Researcher: The target is a DUF424 family protein from a Candidatus Woesearchaeota archaeon. Its site is mostly strands, bordered by loops and helical segments, and the binder is a nanobody.

Target sequence: MRCVRSKTSCKIIYIIKIYARLLSHTMMIVKIHKCPDGRKVIAVCDPDVLGKKFEKGELQLDLTTDFYKGEEKDKDELLAEIRKGSCNVNIAGKKSVAFFVESKIIEEDNIIEVDGVPHAQAVIIMDD

Starting nanobody: EVQLVESGGGLVQAGGSLRLSCVASGITKLTVNMAWYRQPPGNERDWVATINYNRPLYADSVKGRFTVSRDNAKNTLYLQMNSLEPEDTATYYCWDQQRLIWGQGTLVTVSS

Predicted starting complex, target first:
């Protein structure tokens, strides 16, 4: 925490740091699917879209299945899991997709929208 | 009730091509996420390709040779396999990722 020459400036900087930490603690629902080849598929979604179906034409985004039904993880826990090895990520929901864009794991042109719900997939390759 | 049935496998010489199909039944709509996996004889099942709506992703070993596509009106996923090599010999499986449903597989044998 950096304190400047006045109490108000110190409070503003402290509030900004608290706000940044609150953003870093956004909870996502994370399910890890281990494939027989050792590769993982990591499903990530927002809590408020879990258990719902969304439709786009003749296709659907279906979050009612066990594919997305995982455990709450914060940003740091999720990144730690991603860093363990190469994986495919499957992401649904405004907050979860925004996190992956902010982390530079996906780009905005990789995002589709299904009935107002953003959704993306990416391949993450780790050199281990 | 929901079933995925692969077809189009067979014996082909190296350098040849095959097109695999995966037809979904017992559902009215495919999900946006479908995938192809393959299991070489005596080995574990490997990822081949994923399609997210109309955006494909490929394993490095097949990139440039294989093309995944879909026909949503027919509830069908395709895998076009070109420039086949003996290392592509495997049983190929279709996966509805979000429903966690696998097909029963179609065997592809590539002879040298």
């Amino acid at each position: 925490m950096r304190c400047v020459r006045s109490k108000t400036s110190c409070k503003i900087i402290y509030i900004i740091k608290i706000y940044a930490r609150l953003l870093s603690h956004t909870m996502m629902i994370v399910k890890i699917h281990k494939c027989p080849d050792g590769r993982k598929v990591i499903a990530v979604c927002d809590p408020d879209v879990l258990g719902k179906k969304f439709e786009k034409g003749e296709l659907q985004l279906d979050l009612t299945t066990d594919f997305y039904k995982g455990e709450e993880k914060d940003k740091d826990e999720l990144l730690a899991e991603i860093r363990k090895g190469s994986c495919n990520v499957n992401i649904a929901g405004k907050k979860s997709v925004a996190f992956f864009v902010e982390s530079k794991i996906i780009e905005e042109d990789n995002i589709i929208e299904v009935d107002g719900v953003p959704h993306a997939q990416a391949v993450i390759i780790m050199d281990d | 009730e929901v079933q995925l049935v692969e077809s189009g496998g067979g014996l082909v010489q190296a350098g040849g091509s095959l097109r695999l199909s995966c037809v979904a039944s017992g559902i009215t709509k495919l999900t946006v996420n479908m995938a192809w996996y393959r299991q070489p004889p005596g080995n574990e099942r490997d990822w081949v390709a994923t399609i997210n709506y109309n955006r494909p992703l490929y394993a490095d070993s097949v990139k440039g040779r294989f093309t995944v596509s879909r026909d949503n009106a027919k509830n069908t996923l395709y895998l076009q396999m070109n420039s086949l090599e003996p290392e592509d010999t495997a049983t190929y499986y279709c996966w509805d990722q979000q429903r966690l449903i696998w097909g029963q597989g179609t065997l592809v044998t590539v002879s040298s």

Modeller: Numbering runs sequentially along each chain, without an antibody scheme. All structures and outcomes here are model predictions, plausible but untested by experiment. Each design is compared with the parent, the best design so far.

Researcher: What does I51Q+Y53V, in CDR2, do?

Modeller: Computed binding goes down. Valine keeps the tyrosine's packing against target L59 and I112 but loses K56, while binder position 51 only grazes target Q121 either way. Binder N52 also loses its hydrogen bond to target H119. Neither edit can be blamed individually.

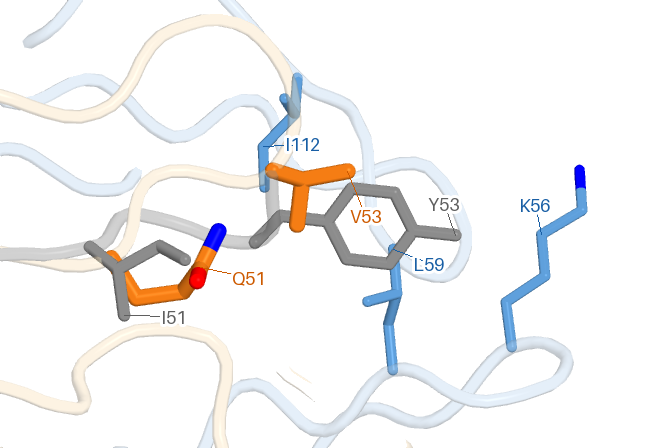
I51Q+Y53V near target K56, L59 and I112, with old side chains gray, new ones orange and target residues blue. The close-ups each come from a single predicted structure, whose polar contacts are dashed; a bond that most other predictions lack is treated as absent in the text.

Researcher: And T31S, in CDR1?

Modeller: It is predicted to be neutral, so the parent stays. Threonine only brushes target L59, Q60 and D62, and serine brushes Q60, so the missing methyl probably contributes little.

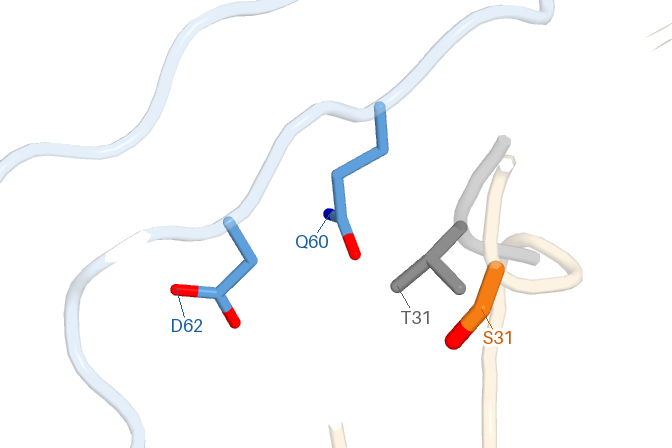
T31S beside target Q60 and D62.

Researcher: What about L100A, in CDR3?

Modeller: That is expected to reduce affinity. Leucine rests against target H33, D66 and F67, whereas alanine makes no lasting contact. It seems too short to cover that patch.

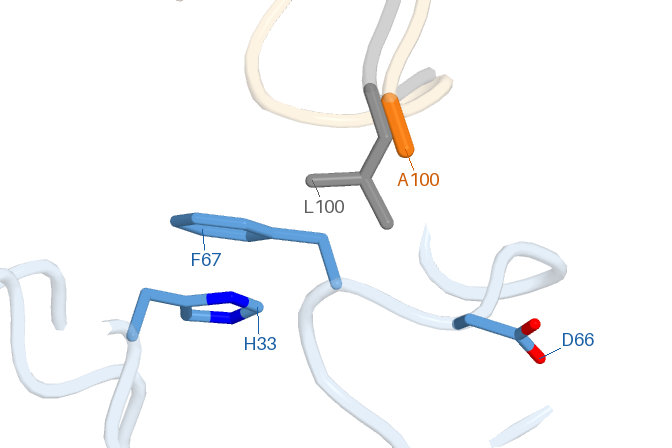
L100A with target H33, D66 and F67.

Researcher: How does N33L, in CDR1, fare?

Modeller: It is predicted to be deleterious. Asparagine hydrogen-bonds to target N90 and H119, while leucine merely leans on N90. Binder Q97 loses its bond to target N90 too, suggesting that the amide supports a polar network.

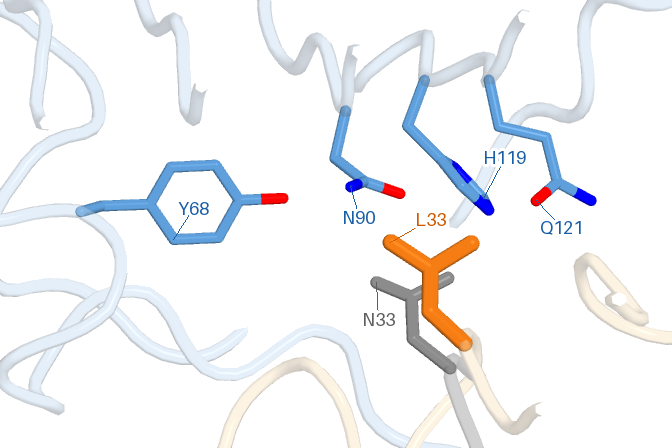
N33L among target Y68, N90, H119 and Q121.

Researcher: What happens with V32A+N52K, spanning CDR1 and CDR2?

Modeller: Computed binding drops sharply, and no reliable pose emerges. In the parent, V32 packs against target L59 and L61 and pairs its backbone with Q60, while binder N52 hydrogen-bonds to target H119. Lost packing or a poorly accommodated charge could each be responsible.

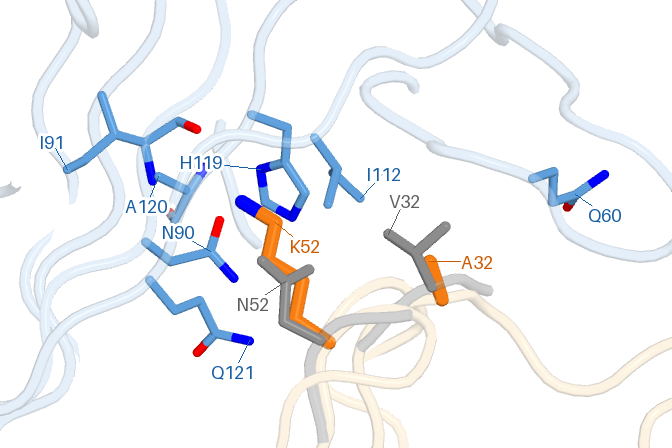
V32A+N52K laid onto the parent's pose, near target Q60, H119 and Q121.

Researcher: And Q98G, in CDR3?

Modeller: A large loss of affinity is expected, with the binder's placement uncertain. The parent's Q98 lies against target L61 and Y68 and hydrogen-bonds with D62, T65 and Y68. Glycine removes the side chain and may also loosen the loop.

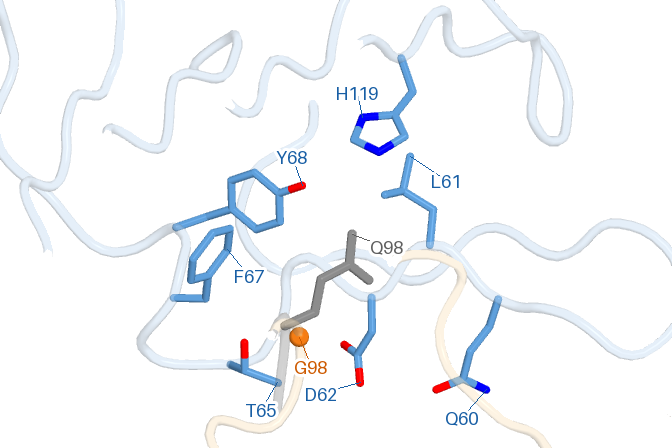
Q98G with target L61, D62, T65 and Y68.

Researcher: What of N52L+Q98I?

Modeller: The pair is predicted to be strongly deleterious, again without a trustworthy pose. Both edits replace hydrogen-bonding amides with hydrocarbon, opposite target H119 and Y68 respectively. Their effects cannot be separated here.

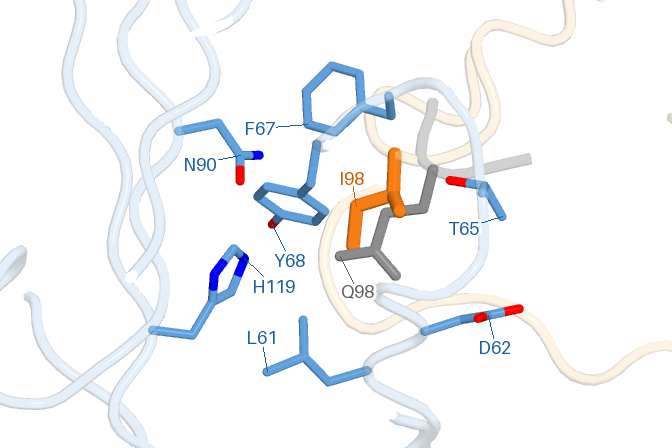
Q98I with target L61, D62, T65 and Y68.

Researcher: How about V32P+L57I, in CDR1 and CDR2?

Modeller: This is expected to enhance affinity, and the design becomes the parent. The pose shifts, and binder position 32 leaves target L59, Q60 and L61 for H119. Proline has no backbone NH to donate, which may discourage the old pairing with Q60. Isoleucine only grazes target Q121, where leucine covered Q121 to V123. Binder N33 and Y37 gain hydrogen bonds to target Q121 and N88 respectively. The credit belongs to the pair.

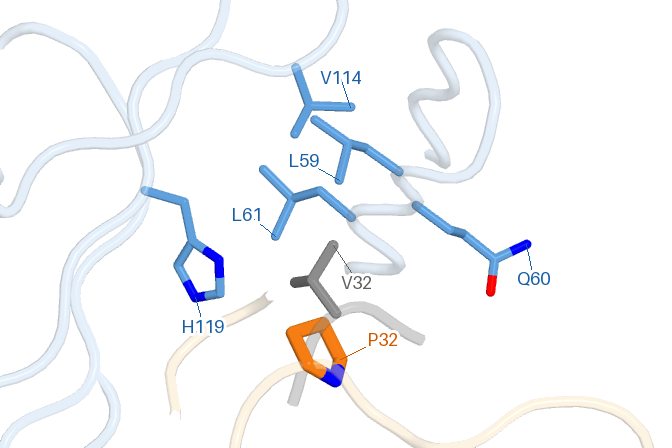
V32P with target L59, Q60, L61, V114 and H119.

Researcher: What does N52L do alone on this parent?

Modeller: Computed binding goes up, and the edit is carried forward. Asparagine in this pose packs only against target Q121, whereas leucine spans H119, A120 and Q121, probably burying more of that strand. The earlier loss with this edit involved both Q98I and a different parent.

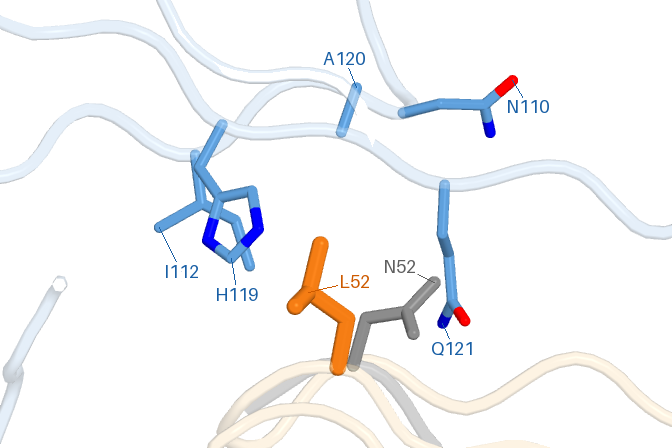
N52L beside target H119, A120 and Q121.

Researcher: And W95T, at the base of CDR3?

Modeller: It is predicted to be beneficial and joins the parent. Tryptophan sits against target C35 and V41, while threonine touches and hydrogen-bonds to R39. Binder Q97 trades its bond with target N90 for bonds with R39 and N88. A small hydroxyl side chain plausibly leaves room for this polar network.

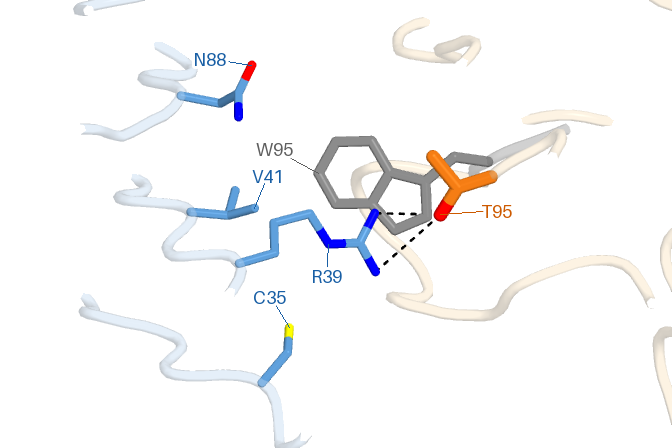
W95T with target C35, R39, V41 and N88.

Researcher: What about L52M?

Modeller: Computed binding falls. Methionine keeps leucine's contacts and also reaches target I112, but binder N33 loses its bond to target N90, and binder Y53 loses its packing on target V114. The longer, more flexible chain may unsettle its neighbours.

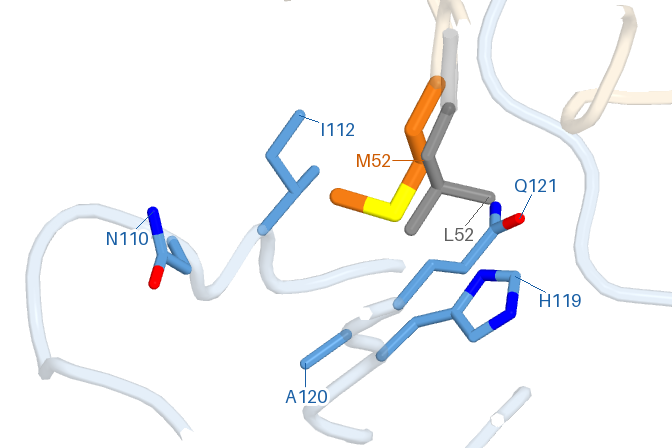
L52M near target I112, H119, A120 and Q121.

Researcher: How does Y53L fare?

Modeller: It is expected to reduce affinity greatly. The parent's tyrosine nestles among target L59, I112, V114 and H119, hydrogen-bonding to H119 and the Q60 backbone. Leucine holds no stable contact, and the binder sits differently. The ring and hydroxyl together probably anchor the pose.

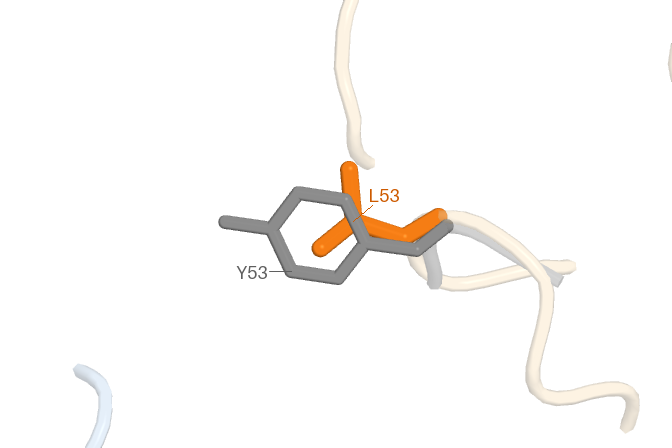
Y53L, with the parent laid onto the new pose and no target residue close enough to draw.

Researcher: And L52R+R55K, both in CDR2?

Modeller: Computed binding plunges, leaving no dependable pose. Arginine puts a charge where leucine covers target H119 to Q121. Lysine lacks the guanidinium of binder R55, which hydrogen-bonds to the target's D109 backbone and lies along N110 and I112. Either edit could be at fault.

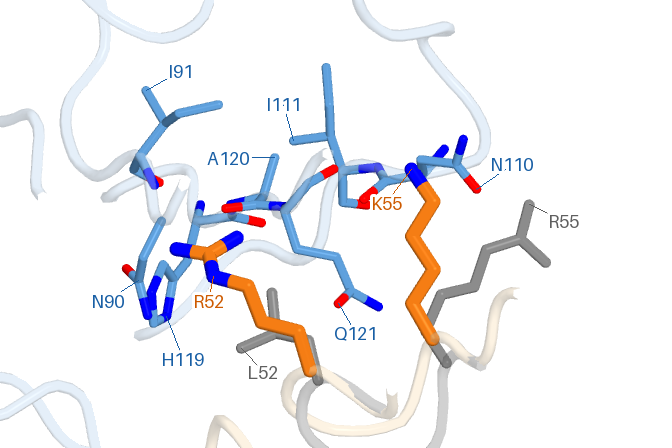
L52R+R55K laid onto the parent's pose, near target N110, H119, A120 and Q121.

Researcher: What does the reversion L52N do?

Modeller: It is predicted to be strongly deleterious. Asparagine hydrogen-bonds to target H119 and still touches Q121, but no longer covers A120. Binder Y53 loses its own bond to H119, and binder R55 and I57 lose contacts with target Q121. Leucine's nonpolar shape seems to support the surrounding loop better.

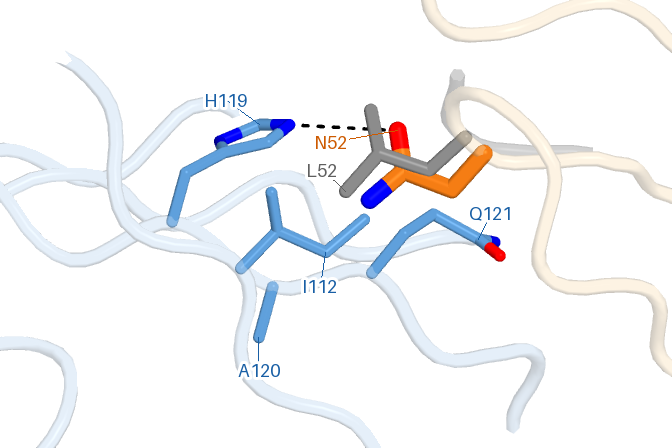
L52N near target I112, H119, A120 and Q121.

Researcher: What about Y53V alone?

Modeller: Computed binding goes down. Valine keeps no lasting hold on the target patch around I112 and H119, and the pose changes. That again suggests a need for tyrosine's reach and hydroxyl, though the contacts do not explain why valine costs less than leucine.

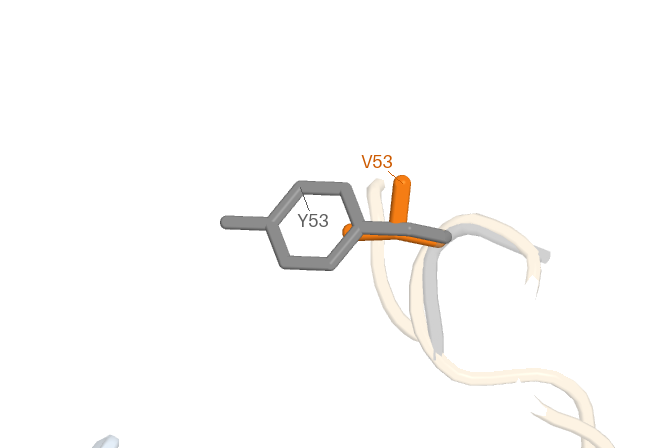
Y53V, with the parent laid onto the new pose and no target residue within drawing range.

Researcher: And I51L?

Modeller: Affinity is expected to fall steeply. Isoleucine only skims target Q121, leucine makes no persistent contact, and the binder adopts another pose. So slight a contact cannot explain the loss, but isoleucine's branching may help shape CDR2.

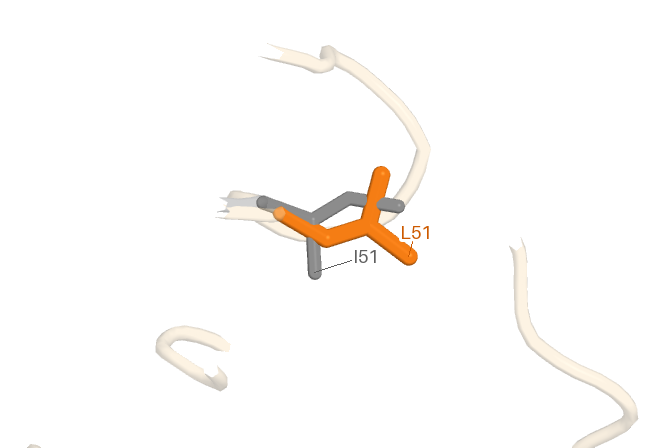
I51L, with the parent laid onto the new pose and no target residue near enough to show.

Researcher: Which design comes out best overall?

Modeller: The one carrying V32P+N52L+L57I+W95T. Its computed binding is far above the starting design's, and its interface is predicted with confidence.

Final nanobody: EVQLVESGGGLVQAGGSLRLSCVASGITKLTPNMAWYRQPPGNERDWVATILYNRPIYADSVKGRFTVSRDNAKNTLYLQMNSLEPEDTATYYCTDQQRLIWGQGTLVTVSS

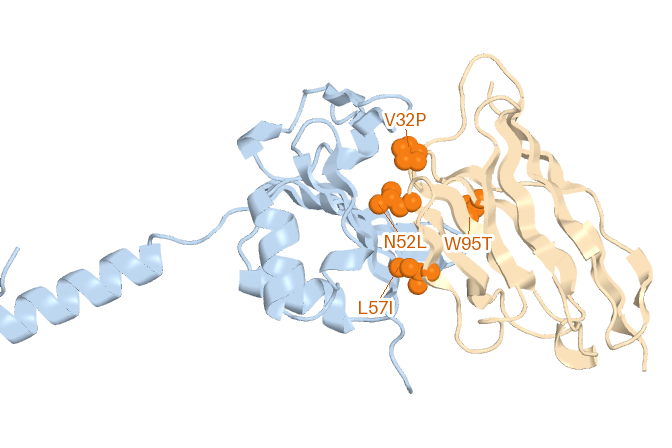
The final complex, with the target pale blue, the binder pale orange and the side chains that differ from the start as orange spheres.

Researcher: So what does this target want from a binder?

Modeller: The predictions favor a CDR2 fitted closely to the target's surface from I112 to Q121, with leucine at binder position 52, tyrosine at 53 and isoleucine behind them at 51. Binder R55 borders this patch, though it is never edited alone, and P32 and I57 are supported only as a pair.

Toward target R39, N88 and N90, they favor neutral hydrogen-bonding side chains, supplied by binder T95 and N33 alongside the unedited Y37 and Q97. Binder Q98 and L100 are worth keeping, although that evidence comes from the starting pose.

They argue against asparagine, methionine and possibly positive charge at binder position 52, aliphatic replacements at 53, leucine at 33 or 51, tryptophan at 95, and stripping the side chain from 98 or 100.